Shaping an antibody interface against a nuclear transport factor 2 family protein

The surface our antibody Fv covers is a patch of strands, helices and loops, where charged side chains lie near aromatic and aliphatic ones. It belongs to a nuclear transport factor 2 family protein from Ignavibacteriota, possibly a single domain of it.

Target sequence: MFFFFICLSFLISTAYSQTKEDSFSIKICAANYIEGFYEGNSERIEKALHPELSKRVIRTDPQSGMQRLDRLSALTLINITKGGGGKSIPQDQRIFEFKILYITGSNASVRKVAKGFFEYIHLVKRAGEWKIINVLWDFVQN

Starting antibody: VH: QVQLQQSGPELVRPGASVKMSCKASGYRLTYYSIHWVKQRPGQALEWIGMIIEPLQFRTLNQKFRGKATLNVDKSSNTAYMQLSSLTSEDSAVYYCARKEIYTAYWGQGTTLTVSS VL: DIQMTQSPASLSASVGETVTITCRASENIEDELTWYQQKQGKSPQLLVYNSDKLAEGVPSRFSGSGSGTQFSLKINSLQPEDFGGYFCQHDQFFFATFGGGTKLEVK

Structure prediction before any mutation:
């Protein structure tokens, strides 16, 4: 009886501990992505990104209204970071919201909001490591 | 009738800095990115970097980090590029450009000569 | 950086000939490719956007093709005004990369 409850408590504790570990690891991965960008730290960005990253936006020409689905690869995003793209952004315009929406097995969904734009971020876990594989983003409309 | 009017030719000494201008007319710089491009005589175009003022976002080609600085002055509707620690390798024509999906607008170019 | 490899670097042709210039990207860039013409001493002028769409006012003897990593600019029945420089560009929202260029010279 007492031994049975200890075994069940261990199984529940193990499951709770894995979920807490995943949430923590996802936050670290997202921090490497977000903070790495603002710091100009390409090593942190590269650590956060899956090599097959696809970061997409609908690019709309303000004058003509023509649209194109644009893509940033992992390599391009690393190069933008090396070029100081995030460092020029004022502190008060950086991240306003960060929320893990769902964690399901080896998949996670995160929402990030900054001044003037938002991102939906998909992460995958492989061999114990969380990496960002998709980003869908856009400007906040007027 | 979008136009990008660049500042005139510059003749400078090695080690100096130079600041070039790109004045926009027919639109406001606050709605579009501005790109800067280098071209040495008889050579390919080299992308220097870009700035989008409303996002206060700017990024450079790694080759030009520490060399080029990009800014926009909203009140004069003018983009600026500063080049520092000039050498003879910096002697080139420099263009500013606004690239759309279906069109592109280029300034006339600013010739920089770095000579001792 | 994404590399844009343009070939040939120079090309000699006669008026009336058809020529093809190629541009290769080091990774998949879908249709994000632009072609420019640059005449001696002048700023670049847009010819083709989105790999295969002619810019306004560009003669129909110009055509662009390709997607992914392989792209071509074709000029049918060359005219005297077509001689000059040609450049491809990977057109991204926050970044740009140019090919090495092609000089098209009269034979």

All structures and outcomes here are computed rather than measured, with each change in binding reflecting how a structure prediction model rates that mutant's interface. H: and L: mark the antibody's heavy and light chains, target residues have no prefix, and numbering is sequential along each chain. The starting design is our first running best.

H:Tyr32 rests on Pro62, and L:Phe95 lies against Thr76 and Asn79. What happens if we mutate H:Tyr32 to Asp and L:Phe95 to Lys?

Result: Predicted affinity is far lower, and the complex cannot be placed reliably. Trading packed rings for charges probably costs nonpolar contact, though either mutation could be responsible.

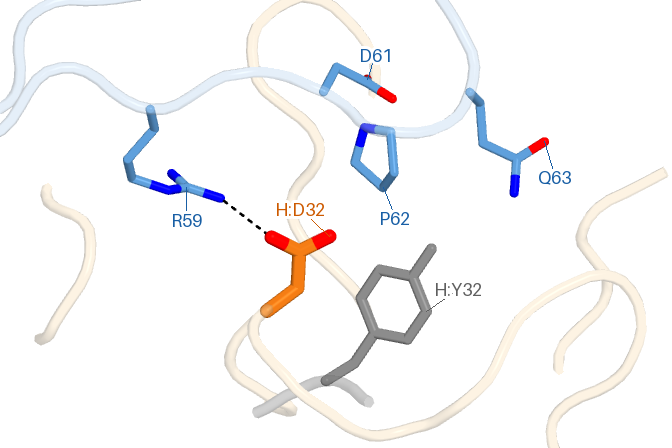
H:Tyr32 to Asp near Pro62 and Gln63, with the old side chain gray, the new one orange and target residues blue. Dashes in these pictures mark polar contacts in a single prediction; the text goes by what most predictions agree on, which may be fewer bonds.

H:Ile101 touches Arg59, Gln67 and Arg68, while L:Glu32 hydrogen-bonds to the Arg71 backbone near the like-charged Asp70. How does H:Ile101 to Leu with L:Glu32 to His fare?

Result: Predicted affinity is about the same, so neither is kept. Leucine meets the same partners, and histidine settles against Arg68 and Asp70. Relief from repulsion may be offset elsewhere in this pair.

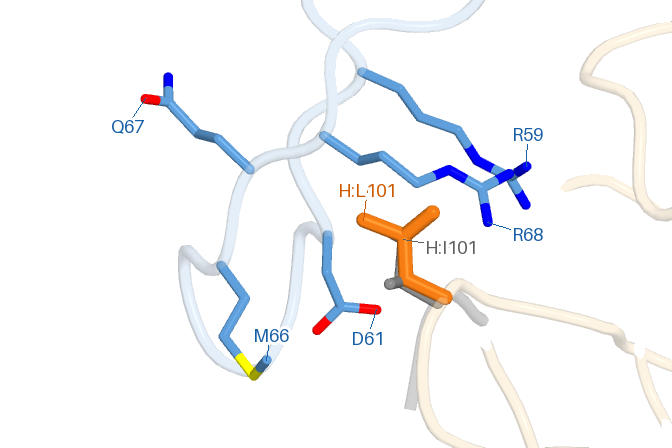
H:Ile101 to Leu beside Arg59, Gln67 and Arg68.

What about H:Ile101 to Tyr alone, at that same spot against Arg59, Gln67 and Arg68?

Result: The modelled interaction is essentially unchanged, and isoleucine stays. Tyrosine touches Met66, Gln67 and Arg68 and bonds to the Gln67 backbone, while H:Glu100 gains a salt bridge to Arg59. These added contacts bring no evident benefit.

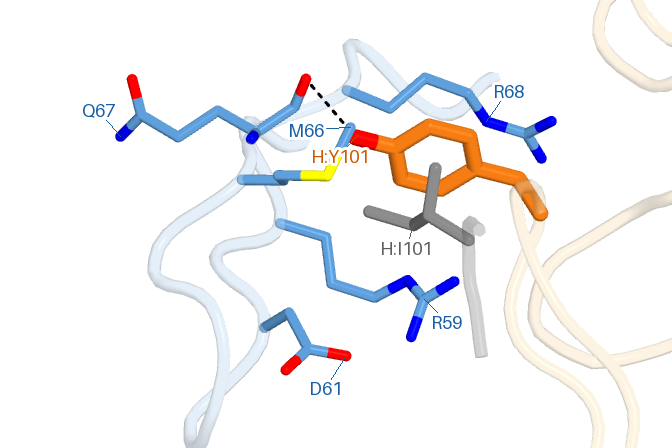
H:Ile101 to Tyr among Met66, Gln67 and Arg68.

L:Gln92 leans on Thr76 and hydrogen-bonds to it. What if we pair L:Gln92 to Tyr with H:Ile101 to Gln, next to Arg59 and Arg68?

Result: A large predicted loss, with no trustworthy arrangement to inspect. Tyrosine may be too bulky, or glutamine too polar for its site; we cannot separate the two.

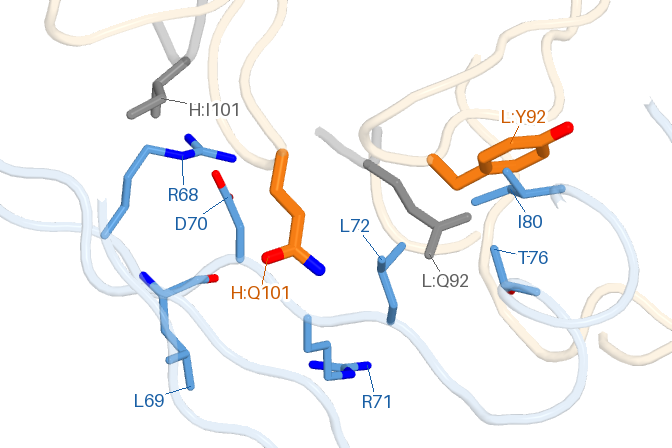
The mutant with L:Gln92 to Tyr and H:Ile101 to Gln, shown with Arg68, Leu72 and Thr76.

H:Leu55 sits against Phe139, and L:Asp31 has no steady partner. What do you expect from H:Leu55 to Tyr and L:Asp31 to Asn?

Result: The pair is computed to be neutral and is set aside. Tyrosine keeps Phe139 and adds Gly116, asparagine still has no lasting contact, and L:Gln92 loses its bond to Thr76.

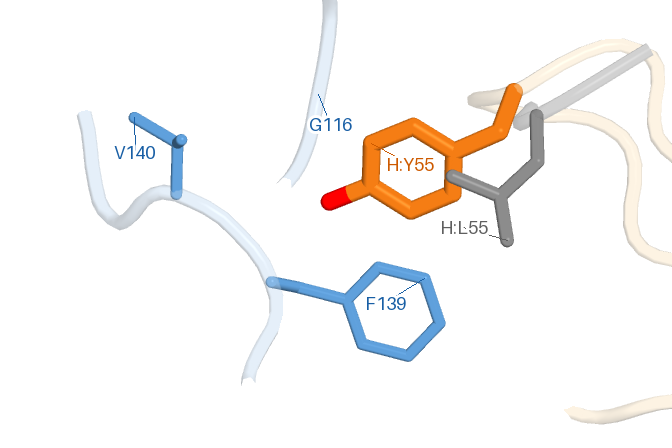
H:Leu55 to Tyr near Gly116 and Phe139.

How does L:Gln92 to Leu play out, replacing the amide that bonds to Thr76?

Result: Predicted affinity holds level, and glutamine remains. Leucine contacts Leu72 instead, while H:Phe57 loses touch with Ile80. The Thr76 hydrogen bond appears dispensable.

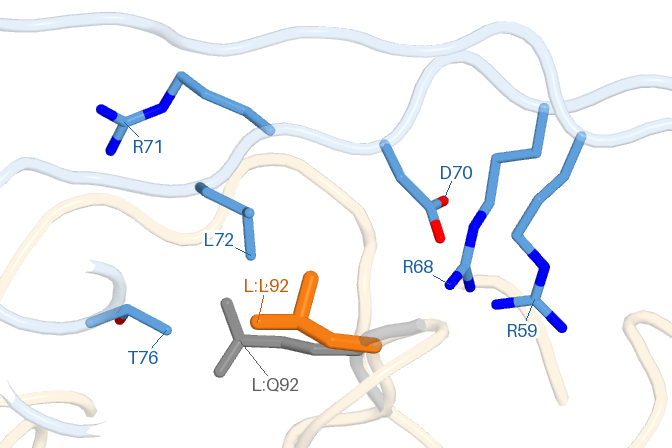
L:Gln92 to Leu beside Leu72 and Thr76.

H:Arg98 only grazes Gln63. L:Asp91 forms salt bridges with Arg59 and Arg68, and its backbone also bonds to Arg68. What follows from H:Arg98 to Tyr with L:Asp91 to His?

Result: The modelled interaction gets much weaker. Tyrosine reaches Pro62, but histidine holds no steady contact. Losing the acid that paired with both arginines is the likelier cause, although this mutant does not isolate it.

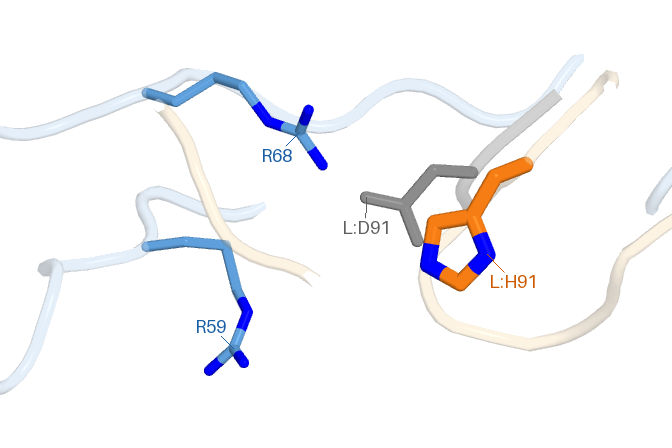
L:Asp91 to His with Arg59 and Arg68.

Against Phe139, what comes of moving a side-chain branch, with H:Leu55 to Ile?

Result: There is no appreciable change in predicted affinity, so leucine stays. Isoleucine still meets Phe139, though H:Phe57 slips off Ile80. This position seems tolerant of different shapes.

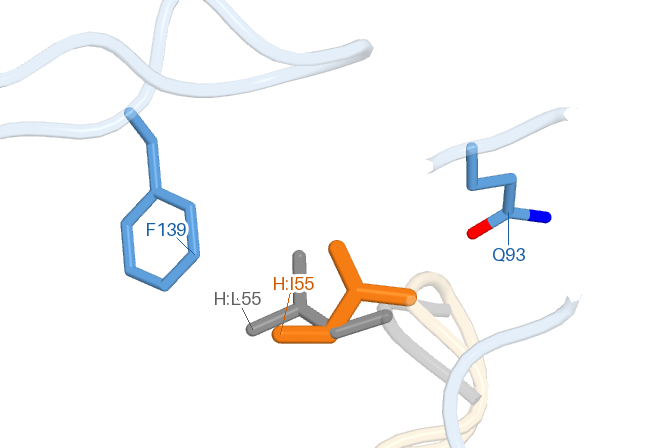
H:Leu55 to Ile near Gln93 and Phe139.

H:Thr59 bonds to the Ile80 backbone, and H:Glu100 lies close to another acid, Asp61. Where do H:Thr59 to Lys and H:Glu100 to Tyr take us?

Result: Together they are predicted to diminish binding sharply, and no dependable pose emerges. Whatever is gained by separating the acids may be outweighed by the bulk of one or both replacements.

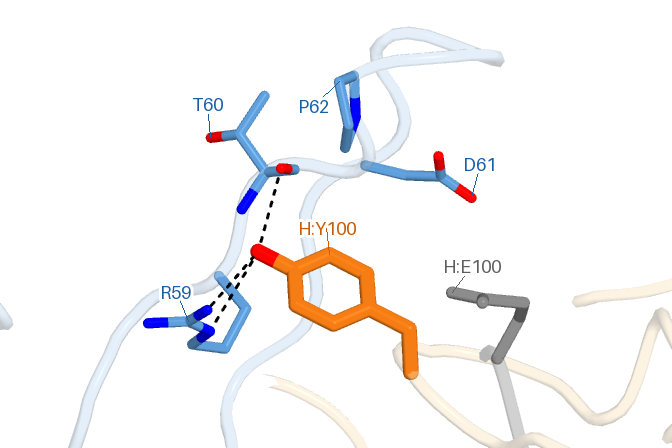
H:Glu100 to Tyr alongside Arg59, Asp61 and Pro62.

H:Phe57 nestles against Ile80 and Gly85. What does H:Phe57 to Trp do?

Result: It is computed to be strongly unfavorable. Tryptophan contacts Ile89 and Phe117 instead, and H:Thr59 loses its bond to Ile80. The larger ring probably cannot fit where phenylalanine sat, and new contacts elsewhere do not compensate.

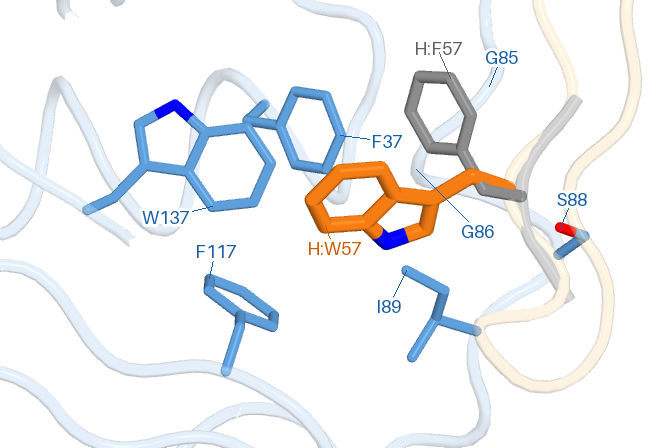
H:Phe57 to Trp among Gly85, Ile89 and Phe117.

H:Gln56 rests on Pro90. How about H:Gln56 to Asn, together with H:Ile101 to Leu against Arg59, Gln67 and Arg68?

Result: Predicted affinity hardly moves, and we keep the starting design. Asparagine retains Pro90, bonds to Gln93 and makes a backbone hydrogen bond to Ser88; leucine keeps isoleucine's partners. The new bonds may merely replace ones made with water.

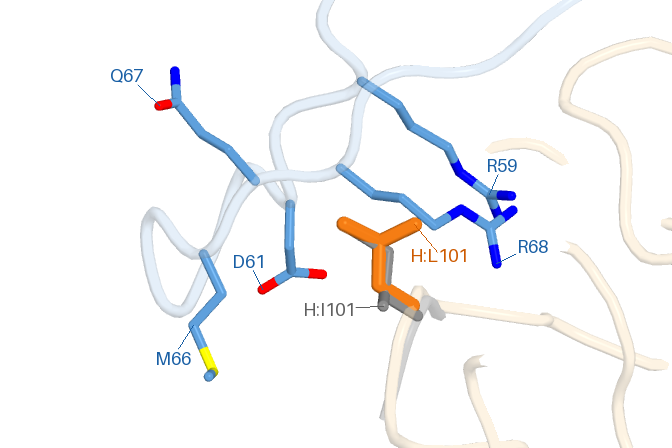
H:Ile101 to Leu with Arg59, Gln67 and Arg68.

H:Tyr102 lies on Ser64 and Met66, and H:Glu100 neighbors Asp61. What is your guess for H:Glu100 to Ile plus H:Tyr102 to Arg?

Result: Predicted affinity is lower. Isoleucine contacts Asp61, but arginine only brushes Asp61 and Ser64, and the salt bridge from L:Glu30 to Arg56 disappears. Giving up the packing on Met66 may contribute.

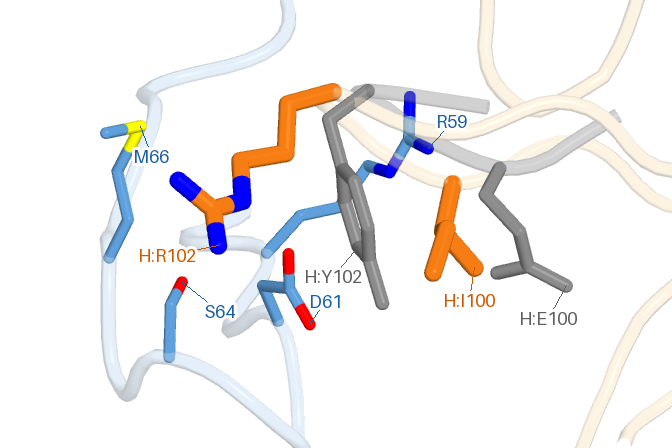
H:Tyr102 to Arg and H:Glu100 to Ile near Asp61, Ser64 and Met66.

Recall that L:Glu32 bonds to the Arg71 backbone and sits near Asp70. What does L:Glu32 to His do by itself?

Result: A predicted gain, and this mutant becomes the running best. Histidine lies against Arg68. Elsewhere, H:Pro54 meets Phe139 and H:Leu55 adds Phe117 and Trp137, although H:Thr59 and L:Glu27 lose hydrogen bonds. Removing repulsion with Asp70 plausibly helps, but the contacts do not explain why no benefit appeared alongside H:Ile101 to Leu.

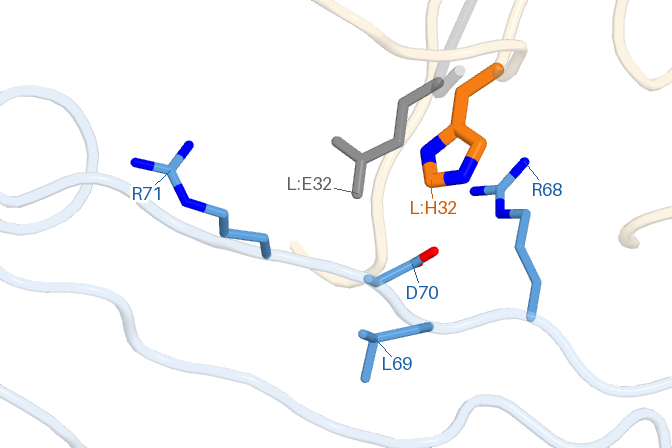
L:Glu32 to His beside Arg68, Asp70 and Arg71.

H:Leu55 now touches Phe117, Trp137 and Phe139, while L:Phe93 touches Val57, Arg59, Trp137 and Phe139. What happens with H:Leu55 to Lys and L:Phe93 to Ile?

Result: The modelled interaction is about as strong as before, and neither is adopted. Lysine keeps only Phe139, and isoleucine keeps all but Phe139. New salt bridges, from L:Glu27 to Arg71 and L:Glu30 to Arg56, may balance the reduced packing.

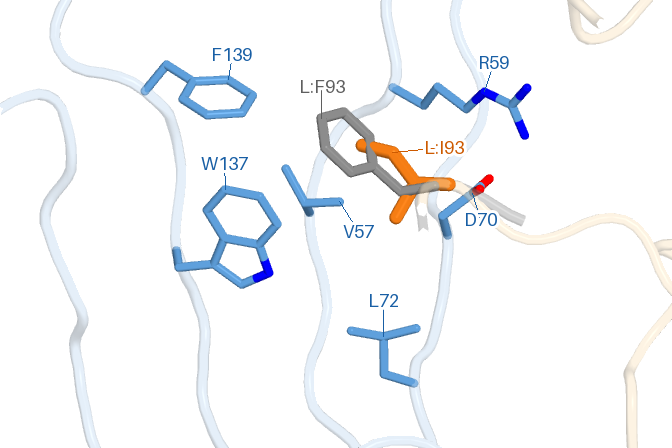
L:Phe93 to Ile among Val57, Arg59, Trp137 and Phe139.

L:Asp91 still pairs with Arg59 and Arg68. How does L:Asp91 to Lys turn out?

Result: The predicted loss is large, and the antibody has no well-defined position on the target. A positive charge facing these arginines probably turns attraction into repulsion. Together with the earlier histidine mutant, this suggests the site needs an acid.

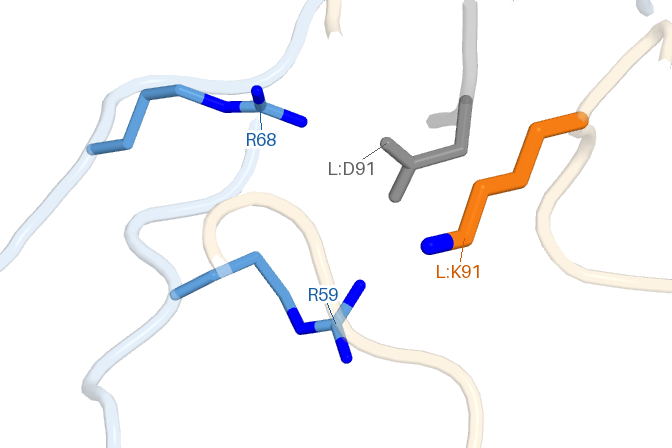
L:Asp91 to Lys with Arg59 and Arg68.

In the running best, H:Gln56 only skims Ser88, Ile89, Pro90 and Gln93, while H:Tyr102 lies against Asp61, Ser64 and Met66. What do H:Gln56 to Phe and H:Tyr102 to Thr bring?

Result: The pair is predicted to boost binding, and both are carried forward. Phenylalanine presses against Pro90 and Gln93. Threonine keeps Met66 and hydrogen-bonds to Asp61 through both side chain and backbone, and the H:Ile101 backbone bonds to Asp61 too. A ring suits proline's nonpolar face, and the smaller threonine may let its loop draw closer, but neither mutation can claim the credit alone.

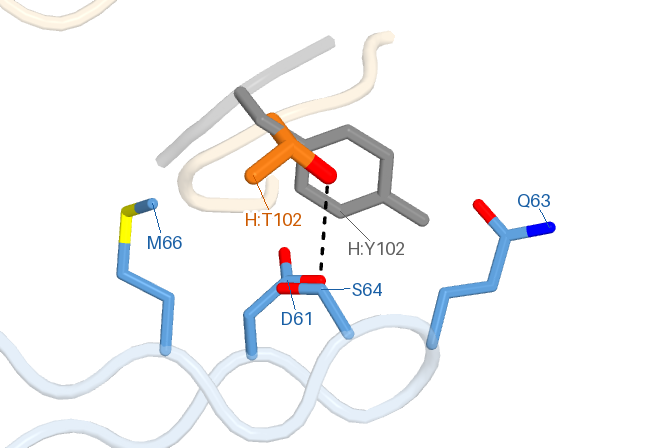
H:Tyr102 to Thr near Asp61, Ser64 and Met66.

The overall best design carries L:Glu32 to His, H:Gln56 to Phe and H:Tyr102 to Thr, and its predicted affinity is far higher than that of the start.

Final antibody: VH: QVQLQQSGPELVRPGASVKMSCKASGYRLTYYSIHWVKQRPGQALEWIGMIIEPLFFRTLNQKFRGKATLNVDKSSNTAYMQLSSLTSEDSAVYYCARKEITTAYWGQGTTLTVSS VL: DIQMTQSPASLSASVGETVTITCRASENIEDHLTWYQQKQGKSPQLLVYNSDKLAEGVPSRFSGSGSGTQFSLKINSLQPEDFGGYFCQHDQFFFATFGGGTKLEVK

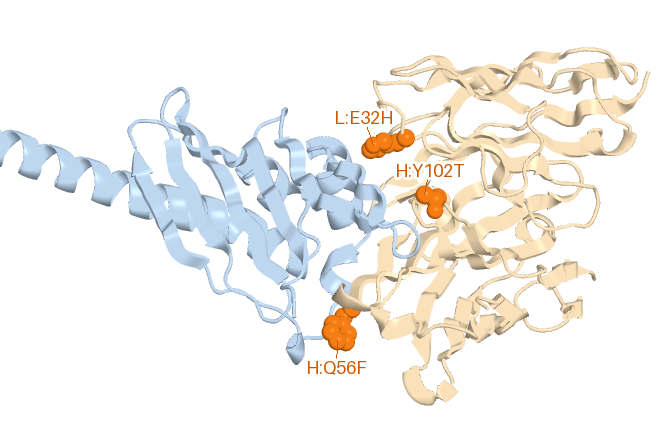
The whole final complex, with the target pale blue, the antibody pale orange and the mutated side chains as orange spheres.

So what does this target want from a binder? The predictions favor an acid at L:91 to meet Arg59 and Arg68, and a phenylalanine-sized ring at H:57 against Ile80 and Gly85. They prefer histidine to glutamate at L:32, near Asp70. They also favor, as a pair, an aromatic ring at H:56 on Pro90 and a small hydroxyl side chain at H:102 bonding to Asp61.

Packing around Trp137 and Phe139 comes from residues including H:Leu55 and L:Phe93, both of which tolerate substitution in the models, and H:101 accepts isoleucine, leucine or tyrosine. The predictions argue most directly against lysine at L:91 and tryptophan at H:57. With less certainty, because the mutations came in pairs, they discourage charges in place of H:Tyr32 and L:Phe95, bulkier residues at H:59 and H:100, tyrosine at L:92 with glutamine at H:101, and isoleucine at H:100 with arginine at H:102. On this surface, they appear to reward matched charge and size more than extra contacts alone.